# Fitting a nanobody to a phage portal protein

The surface covered by this nanobody lay on a phage portal protein from Flavobacteriales, or possibly a single domain of it. It ran along a helix bearing both hydrophobic and charged side chains, and continued onto neighboring strands and loops.

Target sequence: MGLFNFFRKKAKASDDDTDNFMARMEAMVAQIREAEGTHDDELPNHQGEYGFSTDNPILLTSVSESRKYLDKLIYIKPGSSQYRWERTGAVRSNIVSTPIDQYNLLDADFNVVTTIYIWPYNKVNSKKVPEGFGLMDVD

Starting nanobody, 117 residues: EVQLVESGGGLVQPGRSLTLSCAASGFDFSSYIYGWYRQAPGKQRELVAAIISSARDYADSVKGRFTISRDNAKNSIYLQMNSLRPEDTALYYCAAFDRSRNPKLYWGQGTQVTVSS

Predicted structure:
Amino acid sequence: MGLFNFFRKKAKASDDDTDNFMARMEAMVAQIREAEGTHDDELPNHQGEYGFSTDNPILLTSVSESRKYLDKLIYIKPGSSQYRWERTGAVRSNIVSTPIDQYNLLDADFNVVTTIYIWPYNKVNSKKVPEGFGLMDVD
Amino acid sequence: EVQLVESGGGLVQPGRSLTLSCAASGFDFSSYIYGWYRQAPGKQRELVAAIISSARDYADSVKGRFTISRDNAKNSIYLQMNSLRPEDTALYYCAAFDRSRNPKLYWGQGTQVTVSS
Repeated sequence: MGLFNFFRKKAKASDDDTDNFMARMEAMVAQIREAEGTHDDELPNHQGEYGFSTDNPILLTSVSESRKYLDKLIYIKPGSSQYRWERTGAVRSNIVSTPIDQYNLLDADFNVVTTIYIWPYNKVNSKKVPEGFGLMDVD
Repeated sequence: EVQLVESGGGLVQPGRSLTLSCAASGFDFSSYIYGWYRQAPGKQRELVAAIISSARDYADSVKGRFTISRDNAKNSIYLQMNSLRPEDTALYYCAAFDRSRNPKLYWGQGTQVTVSS
């Protein structure tokens, strides 16, 4: 039994209405990107530390690009480590009307180390990285 | 807990208009994505309209006649239905989409719309 087949069997437990909504949501996300995704590295009028505040989320172009970004994220202090991550849901922001995606970063023992926030509706991926982190594959 | 309560359904003549409302409570309204579904007798439930921020999406059968909107201050979602046809007769459901780790739709009880002469 392959791990990939195991995940596919679990994913098929979703009902058809939920899957249909997800497909239609992606079309709406593309509309939002065209209309509102005009930012550079940070939202206008952002508040708080980049990536660590719902009012200063990391700007990326999609959920898929969010996962790629998270896979590259490493802590750059001596003894650098790459954390695991899990999406924990969506949360409210005071400066955008769309939900903000919330992710926990996890250590080797699966303890939450920190929480980061991503706005996945921009036309370009931000080149900015939260304080203390870098990206493994320099683009 | 997510709670959705639809209202505004009823019996109307073809060509008339009707506004459906959905009051949302028990959660952070801004964190969810909303839509309207309908189910006609003997048919599968279908997505009629959905809204996220500035974007709207509509089923082809209602495009140009139905308009979804929301009022964040009232935690409410609306469906304006114009030029109603007998084929719009259905039980209409408000739905909230949770795109968290385990994506899920939450449903209201539904409000009946009957279009008949």

All structures and outcomes here came from computer prediction, and none was measured in a lab. Each design was made from the current lead, the best sequence up to that point, and compared with it. Residues are numbered sequentially along each chain, without an antibody numbering scheme.

## 1. L105N

The nanobody's L105, in the CDR3 loop, rested against D17, T18 and F21 of the target helix. With asparagine there, the design was predicted to bind far worse. No reliable pose emerged, plausibly because a polar amide is a poor partner for the ring of F21.

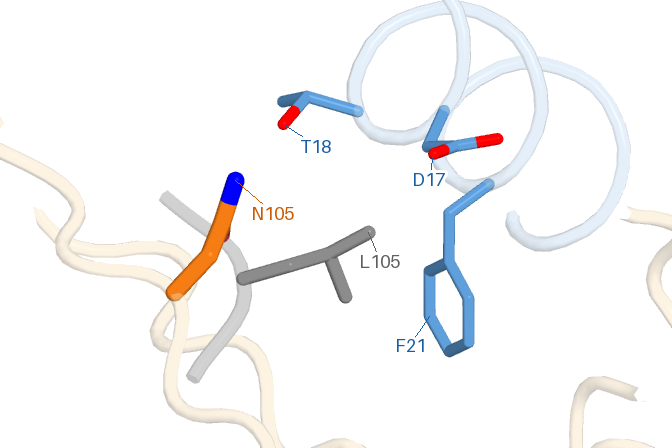
L105N overlaid on the earlier pose, with the old side chain in gray, the new one in orange and target residues D17, T18 and F21 in blue. Each close-up shows one of several predicted models, with close polar atoms joined by dashes; the text counts only contacts that most of the models share.

## 2. F97M

Also in CDR3, F97 met the target's hydrophobic F21, M22 and M25. The predicted effect of methionine was strongly negative, and the nanobody could not be placed with confidence. Methionine is hydrophobic too, but its slender, flexible chain may have filled this space less snugly.

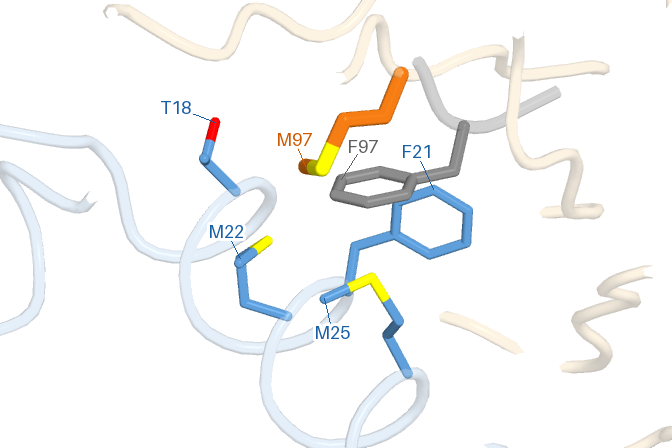
F97M beside target residues T18, F21, M22 and M25.

## 3. G35L

G35 in CDR1 only grazed the target's F21. The leucine design was predicted to bind much worse and had no dependable pose. Glycine's lack of a side chain probably left room for F21, which leucine would crowd.

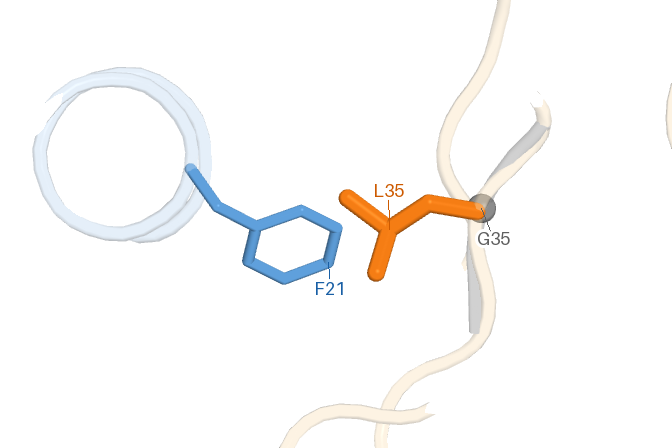
G35L superimposed on the earlier pose, with target residue F21.

## 4. D28Q

D28 in CDR1 had no consistent partner on the target. Glutamine left predicted binding about the same, so the starting sequence remained the current lead. Q28 hydrogen-bonded to the backbone of target T88, but at the rim such a bond may merely replace one to water.

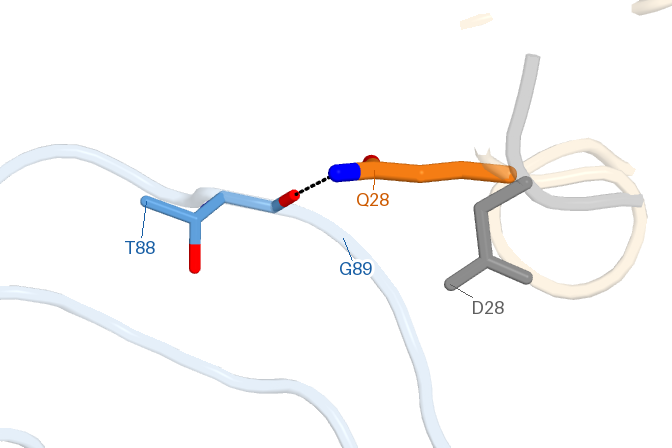
D28Q near target T88 and G89, with the old binder overlaid on the new pose.

## 5. A55K and R101H

A55 in CDR2 nestled among target M28, Q31 and I32, while R101 in CDR3 made no lasting contact. Together, these substitutions had a large negative predicted effect and left the pose uncertain. A long, charged lysine may not suit alanine's largely hydrophobic niche, though neither change was tested alone.

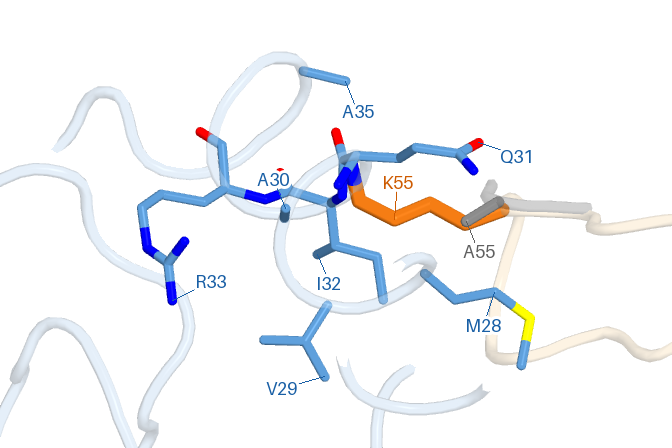
A55K placed on the earlier pose, among target residues including M28, Q31 and I32.

## 6. A59F

A59 in CDR2 brushed the target's R24. With phenylalanine, the nanobody was predicted to bind worse. There was no trustworthy pose to explain why, although the ring might have disturbed the nearby salt bridge between binder D57 and R24.

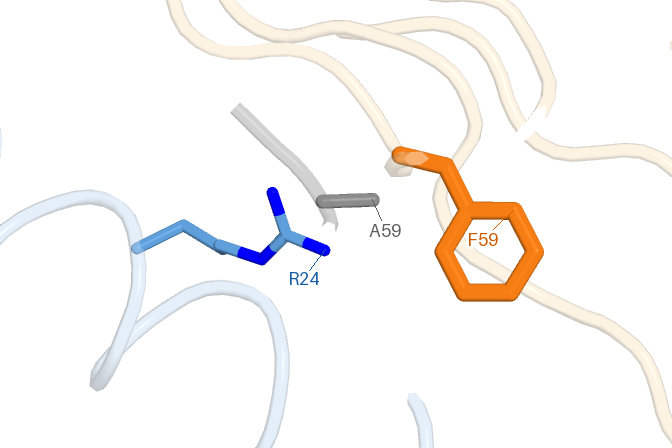
A59F next to target residue R24.

## 7. R56S and R101Y

R56 in CDR2 used its backbone to hydrogen-bond with target Q31, and the binder's R101 had no regular partner. The pair of substitutions was predicted to bind worse, with no convincing placement. Serine can offer the same backbone bond, so the contacts do not explain the loss or assign it to either change.

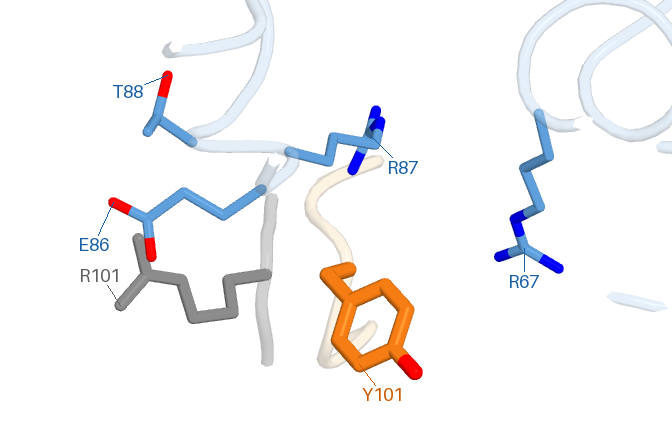
R101Y overlaid on the earlier pose, near target R67, E86, R87 and T88.

## 8. D28T and R101S

Neither D28 nor R101 of the nanobody engaged the target steadily. The predicted effect of replacing both was neutral, and the pair was not kept. T28 stayed free, S101 skimmed target R87, and binder R99 stopped leaning on that arginine. Both positions seemed peripheral in this setting.

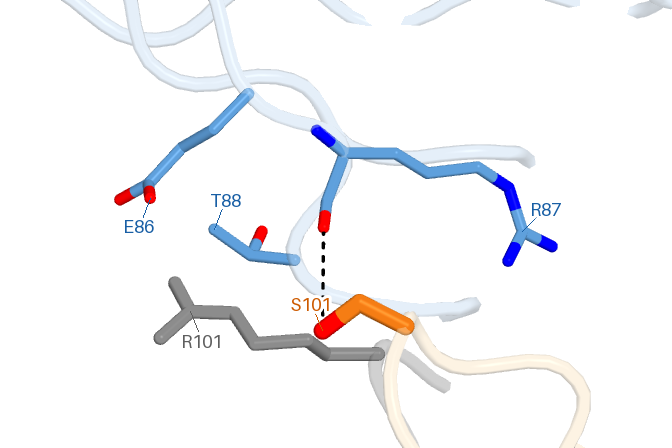
R101S with target residues E86, R87 and T88.

## 9. P103W

P103 in CDR3 lay against target M22. Tryptophan made predicted binding far worse, and no clear pose was found. Its bulk may have been too much for the site, or the loop may have depended on proline's rigidity.

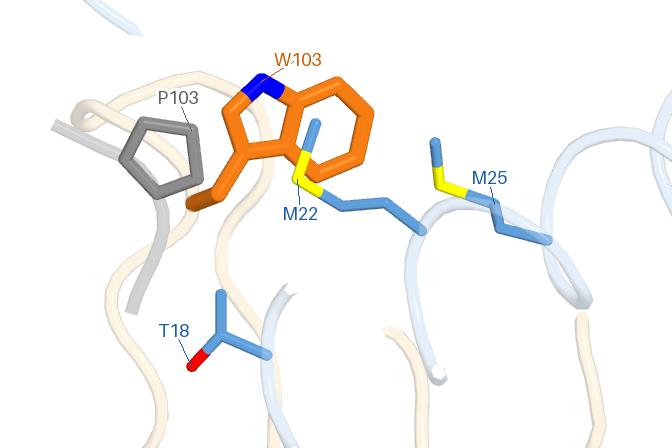
P103W superimposed on the earlier pose, beside target T18, M22 and M25.

## 10. S30L

S30 in CDR1 touched the target's R92. The leucine design was predicted to bind better and replaced the starting sequence as the current lead.

L30 kept the R92 contact and also reached target A90, V91 and P99, probably burying a nonpolar patch that serine was too small to cover. Elsewhere, new hydrogen bonds joined the backbone of binder R99 to target R67, and binder R101 to the backbone of target W85.

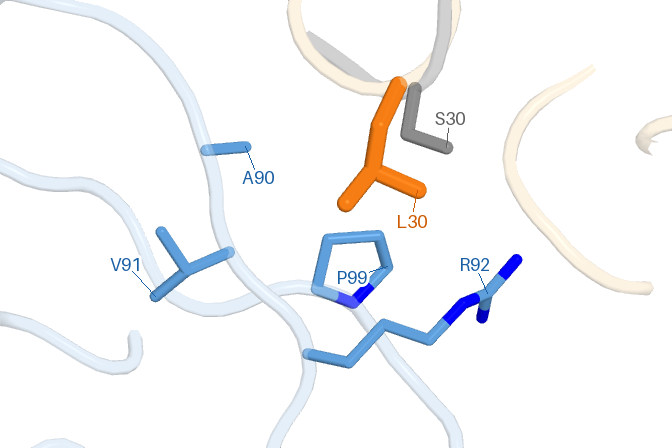
S30L with target A90, V91, R92 and P99, the old binder overlaid on the new pose.

## 11. P103G

With L30 in place, the binder's P103 still sat against target M22. Glycine had a negative predicted effect, so proline stayed.

G103 made only glancing contact with target T18. Binder D28 gained a hydrogen bond to the backbone of target A90, but binder S31 lost its hold on target R87 and G89, and binder R56 lost its bond to target Q31. As with tryptophan, the likely cost was losing a compact ring that both fitted the surface and braced the loop.

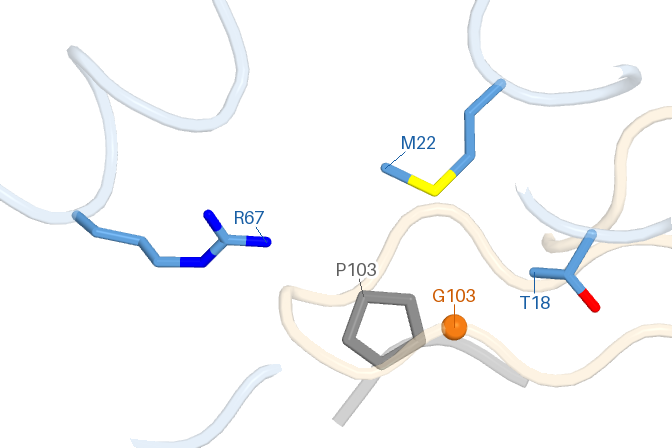
P103G with target residues T18, M22 and R67.

## 12. S100Y

S100 in CDR3 hydrogen-bonded through its backbone to target R67. The predicted effect of tyrosine was positive, and this design, carrying L30 and Y100, became the current lead.

Y100 retained that bond, lay against target V63, R87 and D101, and hydrogen-bonded to D101. A ring with a polar tip plausibly suited this mixed surface. Other contacts shifted too: binder D28 and S53 gained bonds to the target backbone, while L30 slipped off target R92 and S31 off target G89.

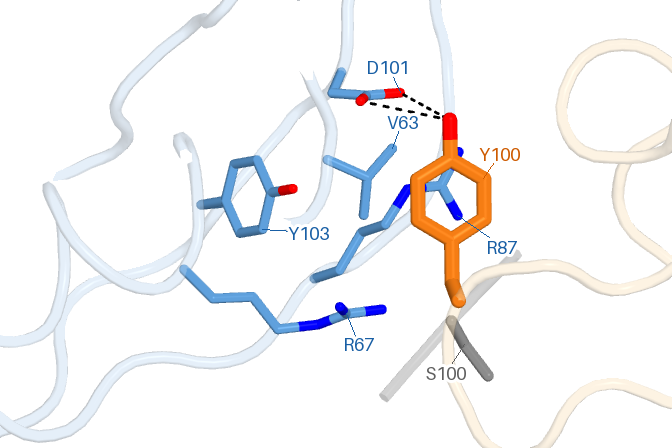
S100Y among target V63, R67, R87, D101 and Y103.

## 13. R99I and Y100G

In CDR3, R99 contacted target M25 and V63, while Y100 covered target V63, R87 and D101. Both bonded to target R67 through their backbones. The double substitution was predicted to bind better and was carried forward as the current lead.

Both backbone bonds survived. I99 touched M25, V63 and R87, taking over part of the surface that tyrosine had vacated. Binder L30 and S31 regained target R92 and G89, while the recent bonds from D28 and S53 disappeared. Isoleucine may have supplied hydrophobic contact without putting a positive charge near the target's arginines, and glycine may have let the loop settle. Their separate contributions are unknown.

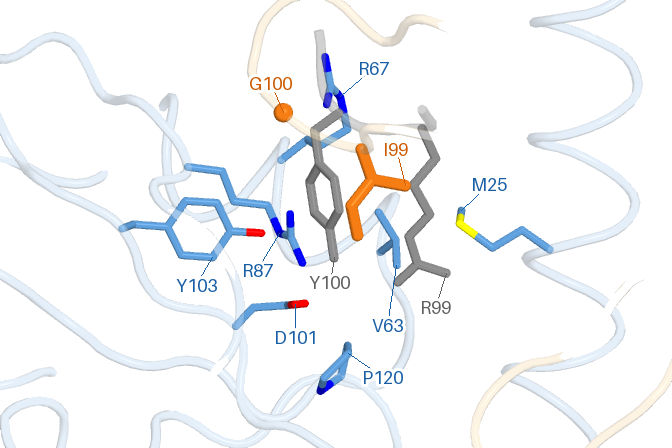
R99I and Y100G with target residues including M25, V63, R67, R87 and D101.

## 14. G100T

The binder's G100 met the target through its backbone bond to R67. With threonine, the design was predicted to bind far worse, and glycine was retained. The bond persisted, so the contacts do not account for the drop. Unlike serine, tyrosine and glycine, threonine branches right next to the backbone, which might have strained this loop.

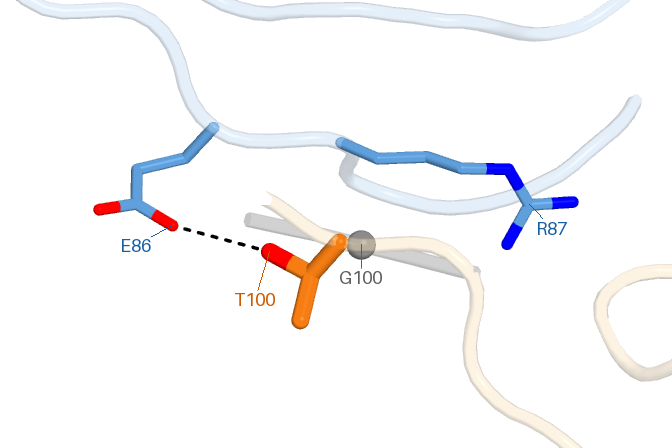
G100T near target residues E86 and R87.

## 15. F97L and I99L

The nanobody's F97 touched target T18, F21, M22 and M25, and its I99 touched M25, V63 and R87. Leucine at both positions left predicted binding essentially unchanged, and the current lead stood.

L97 reached only F21 and M22. L99 kept isoleucine's contacts, including the backbone bond to target R67, and added M22, perhaps compensating for the smaller side chain at 97.

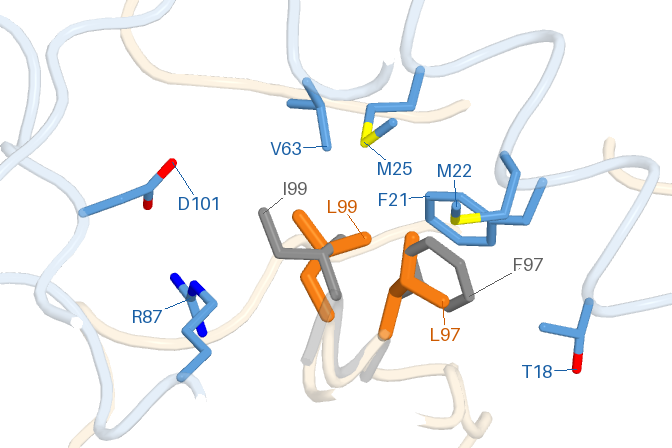
F97L and I99L with target T18, F21, M22, M25, V63, R87 and D101.

## What this target wants from a binder

The best overall was design 13, which differed from the start by S30L, R99I and S100G. It was predicted to bind far better than the starting nanobody, and its interface was modelled with confidence.

Final sequence: EVQLVESGGGLVQPGRSLTLSCAASGFDFLSYIYGWYRQAPGKQRELVAAIISSARDYADSVKGRFTISRDNAKNSIYLQMNSLRPEDTALYYCAAFDIGRNPKLYWGQGTQVTVSS

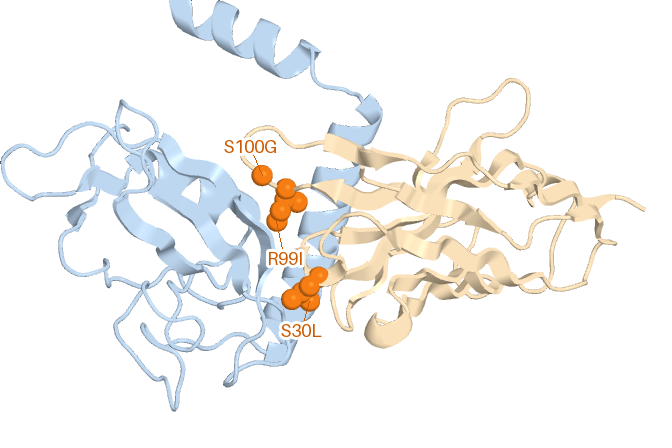
The whole final complex, with the target in pale blue, the binder in pale orange and side chains that differ from the start as orange spheres.

The predictions favored close hydrophobic cover over the target helix at F21, M22, M25, M28 and I32. The binder supplied it with I33, L47, A50, I52, A55, F97, P103 and L105, and leucine at 97 was tolerated alongside L99. Salt bridges flanked this core, from binder R45 to target D17 and from binder D57 to target R24.

Beyond that helix, they favored leucine at binder position 30, against target A90, V91, R92 and P99. In CDR3, the preferred combination was an uncharged aliphatic residue at 99 and glycine at 100, with both backbones bonding to target R67. Binder position 28 appeared to matter little.

The predictions argued against bulky residues at binder positions 35 and 59, polar asparagine at 105, methionine at 97, threonine at 100, and trading P103 for glycine or tryptophan. They also disfavored A55K with R101H and R56S with R101Y, although those were assessed only as pairs.